A nanobody against MepB, replacement by replacement

The target is the MepB protein from Bacilli, possibly a single domain of it. The site is a stretch of loop, flanked by a helix on one side and by strands and another loop on the other. The structures here are computed, and every change in binding is a prediction, not a measurement.

The target sequence: MESLDYLKKNIGKFTTATLENLFIEEQNREYEGVTFSIGKQTFRSRKAKITPKKAGYFVVFWEKDVENNNQPYEAATAPDKLVITVFDQEKIGQFIFPKEILIKKRILSQGEIKGKMAMRVYPNWVEELNKTAAATQKWQREFFVDLTDRFDSKRLDALYFAKKN

The starting binder, a 120-residue nanobody: QVQLVESGGGLVQAGGSLRLSCAASGSTSGINSMGWYRQAPGKQREVVATSYEGDIEIYADSVKGRFTISRDNDKNTVDLQMNNLKPEDTADYYCRATIPRGRFSVDEYWGQGTQVTVSS

Predicted structure:
């Protein structure tokens, strides 16, 4: 898994904690679906897909219910953060979304509100967006790190391990 | 129930090597991970290395390049080859195995531990 290998190689640059409790999410394997913990924080990870004819990148995140139907993830049992890694030629970046924003944007299911099973992500290097995509990029930017040329250890530490202020 | 038995601990000079071994027995079906933790006196237990399904191996940064974990799923064993040992590697070493129970939840099993002492 390209995204997991990137994290394994670089985790020591921003934390002394070690990856633990790793689990492969088979139904999301095309997007390198895994869950793990680092310290007291829990994570779900995905690799986004390149979509050459559309701005931004595509990612899926869904689970099977007890009747083997696809459903969005539930807020009550979701990990603390969703990590989405983008590899596009020389460009590398990560989104680290805390559970709270996933609830606010109705990505996670909560109560009667059904979440989503996929989304588009827009790294800061994606330009010429329409109004809807630009609004999405704007709120996603607060959780994004561009890792192409510089490894911003302080920002990664803050995004991976900070509680909502 | 899973039972874990460690072996291979002892006294070694700095720069030396040891090989730890752990054998799992009992209800071993569904073991997701087998790995090694250590606890030095007065410190919290910490992960050293873990072997997960899918040939995924995770090491603590303090042991990368010096320690190698290897797992035999047919024998339900996990070994830790420890090379270039340092005095700070002195600890009780514990085998850990996990069976997933649900979302972010595991049943975990521990061995009794084996002492490693690295003299300077």
């Amino acid at each position: 898994m390209e995204s997991l290998d990137y994290l394994k190689k670089n985790i020591g640059k921003f934390t002394t904690a070690t990856l633990e409790n790793l689990f492969i999410e088979e139904q999301n394997r095309e997007y390198e679906g895994v869950t793990f913990s680092i310290g007291k924080q829990t994570f779900r990870s995905r690799k986004a897909k390149i979509t050459p004819k559309k701005a931004g990148y595509f990612v899926v995140f869904w689970e099977k219910d007890v009747e083997n139907n696809n459903q969005p993830y539930e807020a009550a049992t979701a990990p603390d953060k969703l990590v989405i890694t983008v590899f596009d030629q020389e460009k590398i970046g990560q989104f680290i979304f805390p559970k709270e924003i996933l609830i606010k944007k109705r990505i996670l299911s909560q109560g009667e509100i059904k979440g989503k099973m996929a989304m588009r992500v827009y790294p800061n290097w994606v330009e010429e967006l329409n109004k809807t995509a630009a609004a999405t990029q704007k709120w996603q930017r607060e959780f994004f790190v561009d890792l192409t040329d510089r490894f911003d250890s302080k920002r990664l530490d803050a995004l991976y391990f900070a509680k909502k202020n | 129930q899973v039972q874990l038995v460690e072996s291979g601990g002892g006294l070694v000079q700095a720069g030396g090597s040891l090989r730890l071994s752990c054998a799992a027995s009992g209800s071993t079906s569904g073991i997701n991970s087998m790995g090694w933790y250590r606890q030095a006196p007065g410190k919290q237990r910490e992960v050293v290395a873990t072997s997960y399904e899918g040939d995924i191996e995770i090491y603590a940064d303090s042991v990368k390049g010096r320690f190698t974990i290897s797992r035999d799923n047919d024998k339900n064993t996990v070994d830790l080859q420890m090379n270039n040992l340092k005095p700070e590697d002195t600890a009780d070493y514990y085998c850990r195995a996990t069976i997933p129970r649900g979302r972010f939840s595991v049943d975990e099993y521990w061995g009794q531990g084996t002492q490693v002492t690295v003299s300077s």

Numbering runs sequentially along each chain and follows no antibody scheme. In the starting model, the binder's CDR2 lies against target Leu4 and Lys8 in the helix and against the central loop from Leu19 to Ile24. Binder framework residues Tyr37 and Val47 meet target Glu20, while CDR3 reaches over target Asn21 and Phe23 to Thr35, Thr42 and Pro79. Each new design is built from and compared with the best so far, which I call the working design.

Glu57Asp + Arg96Asp + Arg103Asn makes predicted binding much weaker. In the starting binder, the backbone of Glu57 hydrogen-bonds to target Lys8, Arg96 bonds to target Asn21, and Arg103 pairs with target Glu63 and bonds to Thr77. The variant cannot be placed reliably, so its contacts are unknown. Stripping positive charge from CDR3 beside acidic target residues is a plausible cause, but the replacements cannot be judged separately.

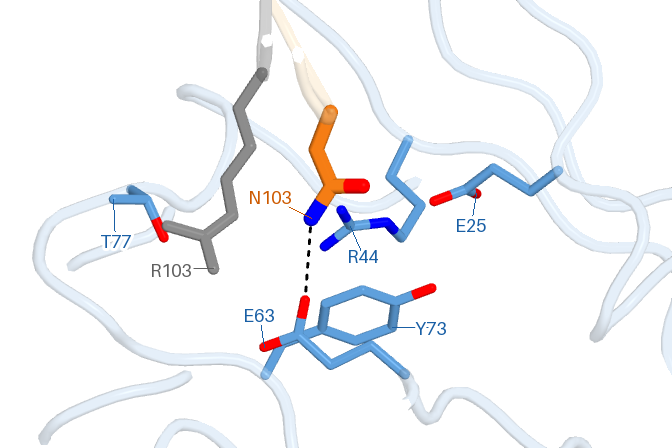
Arg103Asn near target Glu63 and Thr77, with the old side chain gray, the new one orange and target residues blue. Here and below, any dashes link polar atoms that lie close in one sampled model; the text follows the consensus of the predictions, so the two can differ.

The binder bearing Asn32Trp + Ile56Tyr + Phe104Arg is predicted to stick far worse than the working design. Asn32 in CDR1 only grazes target Leu22, but Ile56 sits among target Leu4, Leu22 and Ile24, and Phe104 covers target Thr35, Thr42 and Pro79. No dependable pose emerges. Large rings may crowd the area around Leu22, and arginine may be a poor substitute for nonpolar packing.

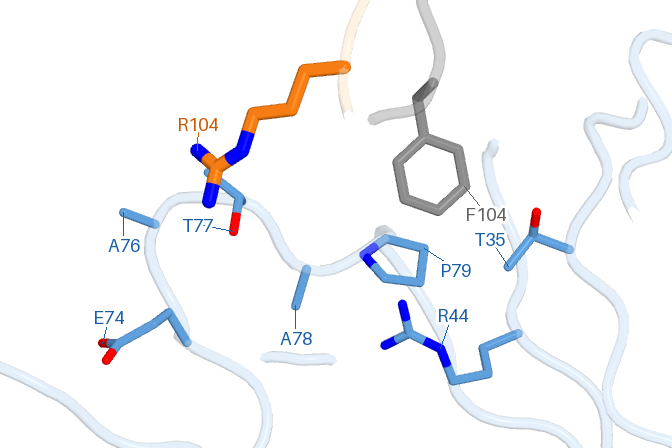
Phe104Arg, laid onto the earlier pose, near target Thr35, Arg44 and Pro79.

For Ile56Phe, the prediction is a large setback. Phenylalanine is hydrophobic, like the isoleucine facing target Leu4, Leu22 and Ile24, yet the binder no longer settles convincingly on the site. I infer that this aliphatic patch is sensitive to shape and has trouble accommodating a rigid ring.

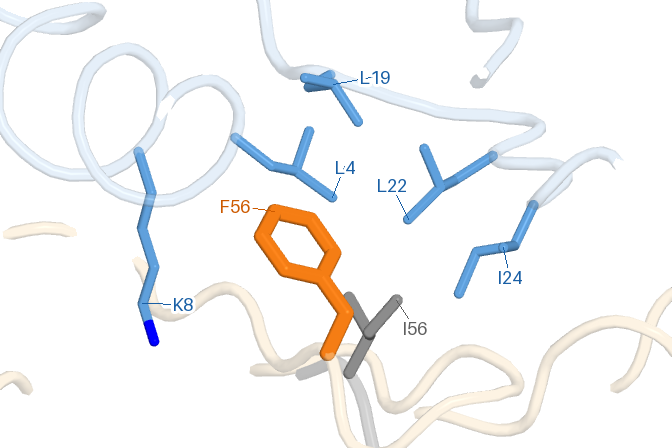
Ile56Phe beside target Leu4, Leu22 and Ile24.

Bearing Asn32Gly + Glu57Ile + Ile58Val, the binder is expected to bind much less strongly. These positions supply the light touch on target Leu22, the backbone bond to Lys8 and the packing against Lys8 and Leu19, respectively. Valine may be too short to fill the space of Ile58, and glycine may loosen CDR1, but without a trustworthy model of the variant these remain guesses.

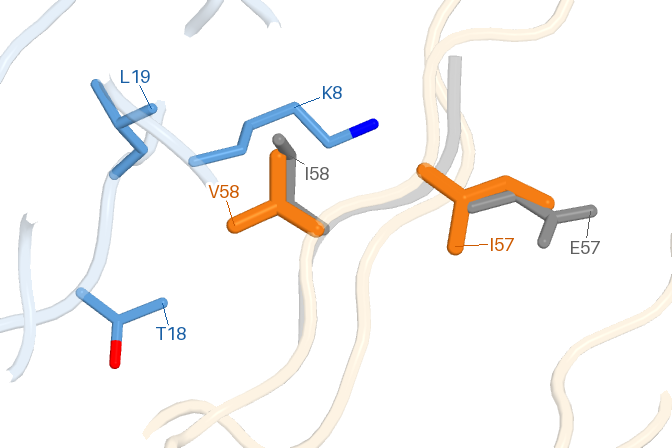
Ile58Val and Glu57Ile, laid onto the earlier pose, near target Lys8, Thr18 and Leu19.

Ser105Val makes computed binding stronger. Neither side chain at this CDR3 position keeps in contact with the target, so the contacts do not explain the gain. A beta-branched residue restricts the backbone and might steady the loop. Val105 is carried forward in the working design.

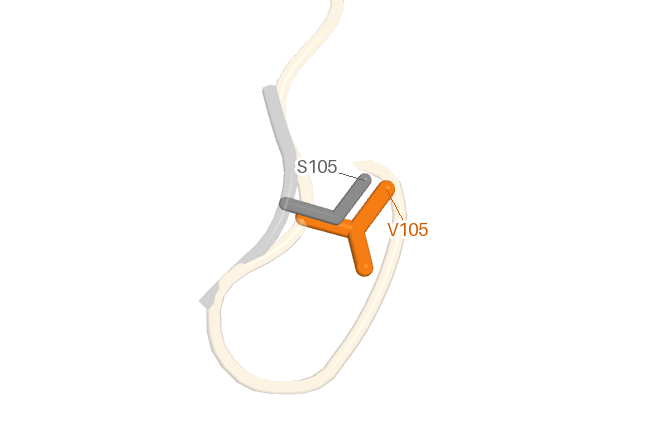
Ser105Val, with no target residue near enough to be drawn.

The binder with Ile58Phe sticks far worse than the new working design in the prediction. The ring still lies against target Lys8 and Leu19, but there are losses elsewhere. Binder Asn32 gives up a hydrogen bond that the working design makes to the backbone of target Leu22, and Tyr37 and Val47 stop packing against target Glu20. Binder Arg103 also comes close to the like-charged target Arg44. This suggests that the extra bulk shifts the whole binder.

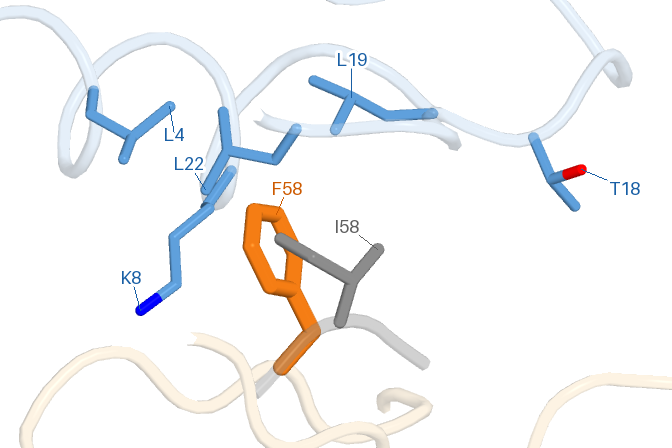
Ile58Phe among target Lys8, Leu19 and Leu22.

Ile58Tyr also amounts to a large predicted setback. Where isoleucine rests against target Lys8 and Leu19, tyrosine yields no reliable arrangement. Since phenylalanine fares badly too, the ring is a likelier problem than the hydroxyl.

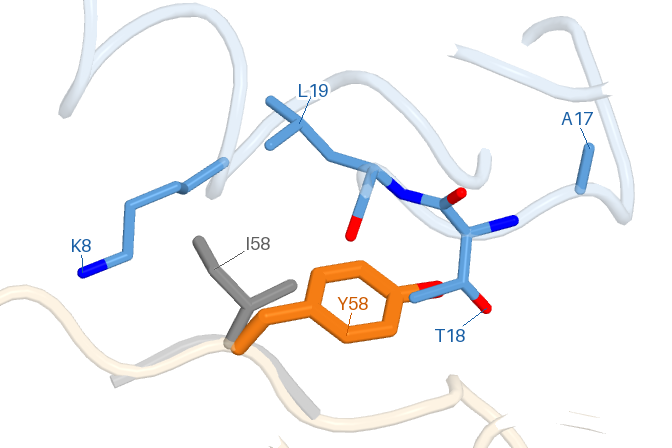
Ile58Tyr, laid onto the earlier pose, near target Lys8, Thr18 and Leu19.

Carrying Glu53Gln + Arg103Pro + Val106Phe, the binder is predicted to bind more strongly. Glu53 in CDR2 sits near the like charge of target Glu26, whereas the neutral glutamine just brushes Ile24. Position 103 trades its salt bridge with target Glu63 and its contacts with Thr77 for packing against Phe23 and Thr35, plus a hydrogen bond from its backbone to Thr35. Phe106 reaches target Asn21 and Phe23, where valine has no lasting contact. Meanwhile binder Phe104 picks up target Phe43, and Ile56 loses target Ile24. Less repulsion and fuller coverage of Phe23 could both help, though no single replacement can take the credit. All three join the working design.

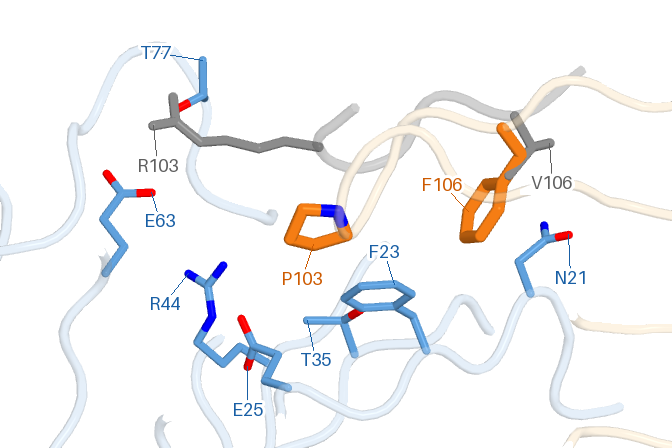
Arg103Pro and Val106Phe with target Asn21, Phe23, Thr35 and Glu63.

Glu57Arg + Gly102Leu + Phe106Trp leaves modelled binding about the same. Position 57 keeps its bond to target Lys8 despite the charge reversal, as makes sense for a backbone interaction. Leu102 loses glycine's slight contact with target Phe23, and Trp106 retains Asn21 but not Phe23. Binder Pro103 also comes off Phe23, and Tyr52 loses a bond to the backbone of target Leu22. The larger side chains bring no net gain and are not kept.

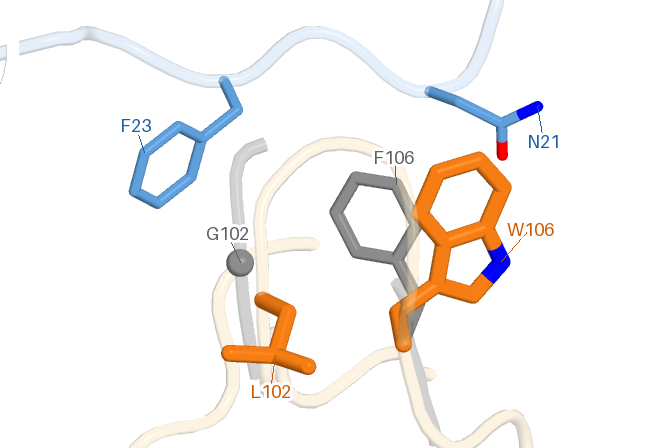
Phe106Trp and Gly102Leu near target Asn21 and Phe23.

The binder bearing Tyr52Ala + Ile58Leu + Tyr59Ser is expected to stick less well than the working design. Tyr52 lies along target Asn21 and Leu22 and hydrogen-bonds to their backbone, while alanine keeps only the packing against Leu22. Leu58 still meets target Lys8 and Leu19, and position 59 skims Thr18 either way. Binder Gln53 gains packing and a backbone bond at target Ile24, apparently too little to compensate. The missing tyrosine is an obvious suspect, but it is not isolated here.

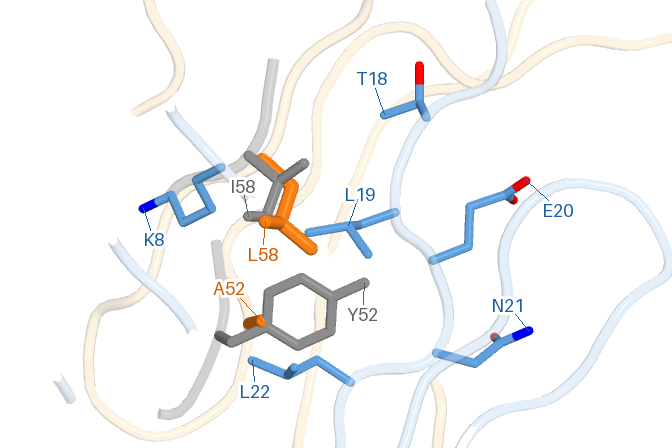
Tyr52Ala and Ile58Leu with target Lys8, Leu19, Asn21 and Leu22.

Ile58Leu alone comes out as a predicted setback. Both isomers touch target Lys8 and Leu19, so the contacts offer no explanation. Presumably isoleucine's branch, nearer the backbone, fits this spot better. This replacement may therefore also have contributed to the previous result.

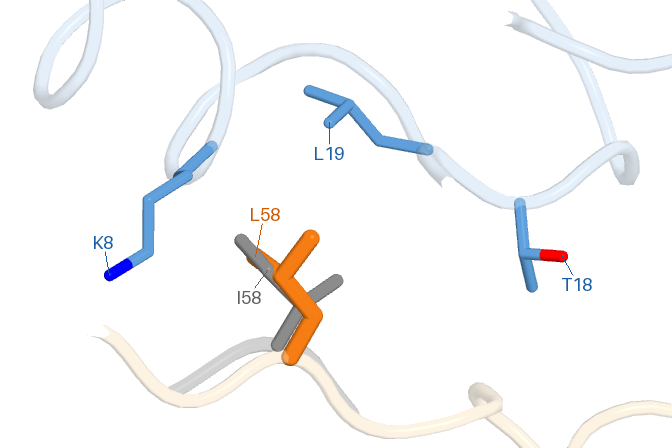
Ile58Leu beside target Lys8, Thr18 and Leu19.

With Phe104Leu, the binder's computed binding strength is essentially unchanged. Leucine holds on to target Thr35, Thr42 and Pro79 and lets go of Phe43. A smaller nonpolar side chain seems sufficient here, but with nothing gained the working design keeps Phe104.

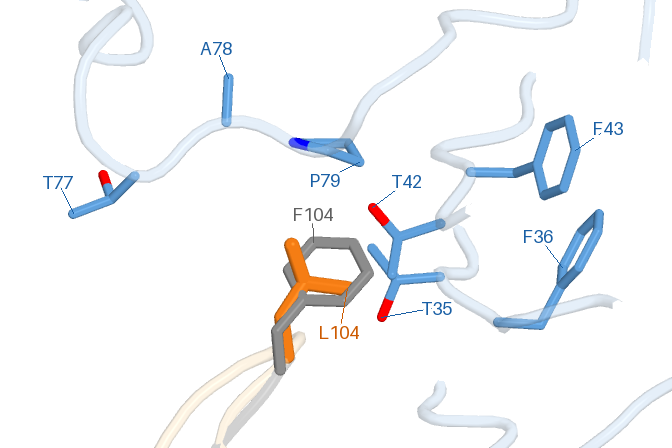
Phe104Leu near target Thr35, Thr42, Phe43 and Pro79.

Tyr52Gln makes predicted binding weaker. Glutamine preserves the packing and backbone hydrogen bond at target Leu22 but loses those at Asn21. New contacts from binder Gln53 to target Ile24 and from Ile56 to target Lys8 do not make up the difference. Tyrosine probably suits this loop because it offers a broad ring to lie along it and a hydroxyl for its exposed backbone.

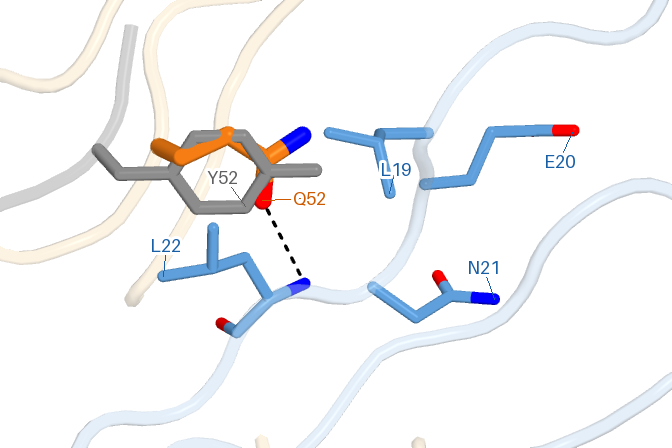
Tyr52Gln beside target Asn21 and Leu22.

The binder bearing Phe104Pro is modelled to stick about as well as the working design. Proline touches target Thr42 and Pro79 but no longer Thr35 or Phe43, and binder Tyr52 loses its bond to the backbone of target Leu22. Again the aromatic ring at 104 looks dispensable. The working design stays as it is.

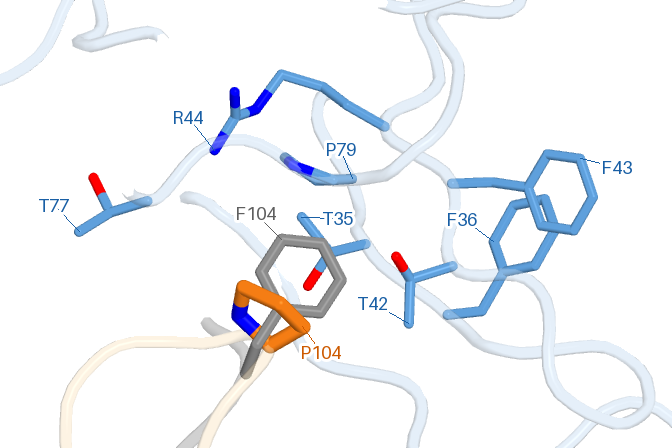
Phe104Pro near target Thr35, Thr42, Phe43 and Pro79.

Pro103Leu is, by prediction, a neutral change. Leucine keeps the packing against target Thr35 and adds Pro79, but gives up Phe23 and the backbone bond to Thr35. Binder Phe104 swaps target Phe43 for Phe36, Ile56 regains target Ile24, and Tyr52 loses its bond to target Leu22. These exchanges appear to balance, which suggests that proline's rigidity is not essential. The leucine is not adopted.

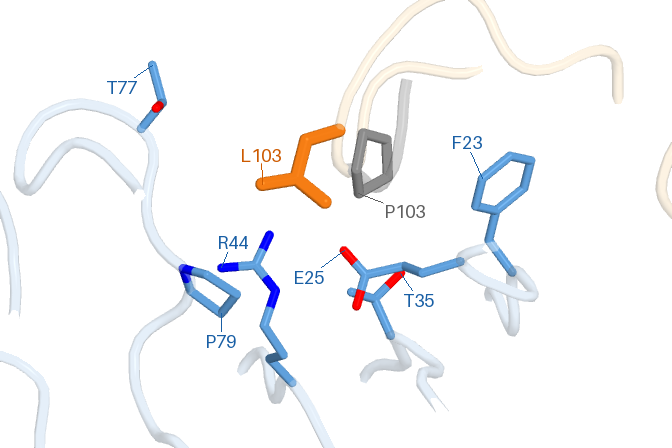
Pro103Leu among target Phe23, Thr35 and Pro79.

Bearing Tyr52Ile + Ile56Ser + Glu57Val, the binder is predicted to bind far less strongly. Ile52 still rests on target Leu22 but loses Asn21 and cannot make tyrosine's hydrogen bonds. Ser56 only skims target Leu4, Lys8 and Leu22, where isoleucine packs against the leucines. Val57 keeps the backbone bond to Lys8. Binder Ile58 also shifts from target Lys8 to Leu22, and Pro103 leaves target Phe23. Thinning the contacts at 52 and 56 together is the likeliest cause, though the blame cannot be divided.

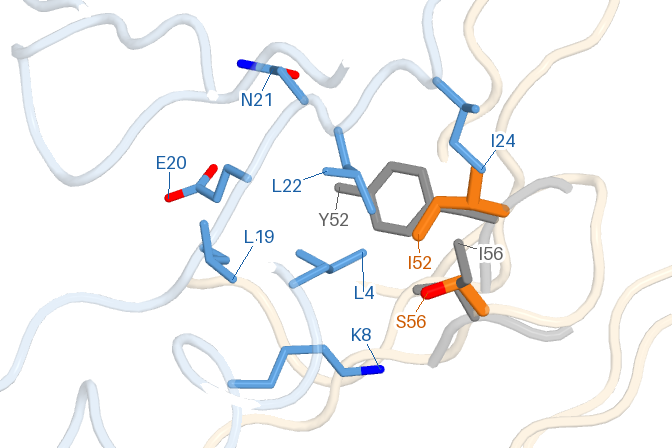
Tyr52Ile and Ile56Ser with target Leu4, Lys8, Asn21 and Leu22.

The best design overall is the starting nanobody with Glu53Gln + Arg103Pro + Ser105Val + Val106Phe. It is predicted to bind far better than the start, and its interface is modelled with confidence.

Its sequence: QVQLVESGGGLVQAGGSLRLSCAASGSTSGINSMGWYRQAPGKQREVVATSYQGDIEIYADSVKGRFTISRDNDKNTVDLQMNNLKPEDTADYYCRATIPRGPFVFDEYWGQGTQVTVSS

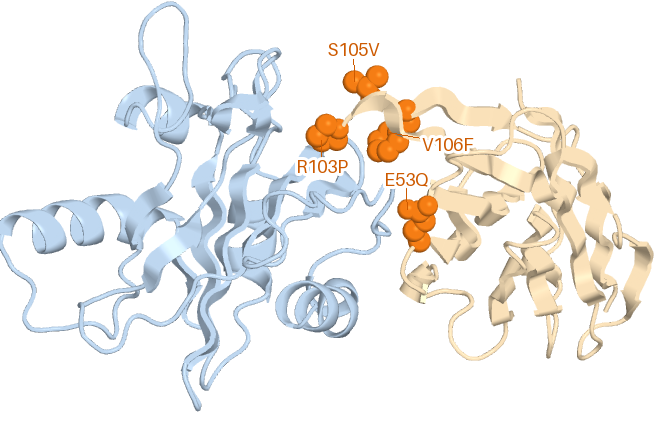
The whole final complex, with the target pale blue, the binder pale orange and the side chains that differ from the start as orange spheres.

For this target, the predictions favor a closely fitted CDR2. They prefer tyrosine at binder position 52, along target Asn21 and Leu22, isoleucine at 56, against target Leu4 and Leu22, and isoleucine at 58, against target Lys8 and Leu19. Position 57 bonds through its backbone, so its side chain may matter less. Around this core, the model has binder Asn32 on target Leu22, Tyr37 and Val47 on Glu20, Arg96 on Asn21 and Pro100 on Phe23, although none of these is tested alone.

In CDR3 the predictions favor nonpolar coverage of target Phe23, Thr35, Thr42 and Pro79, and they are more forgiving about shape. Proline or leucine serves at binder position 103, and phenylalanine, leucine or proline at 104. Valine is preferred to serine at 105, and a neutral Gln53, Pro103 and Phe106 are favored as a set. The predictions argue against aromatic rings at 56 or 58, against even leucine at 58, and against giving up Tyr52. Aspartate at 96, arginine at 104 and serine at 56 also deserve caution, though each appears only in combination with other replacements.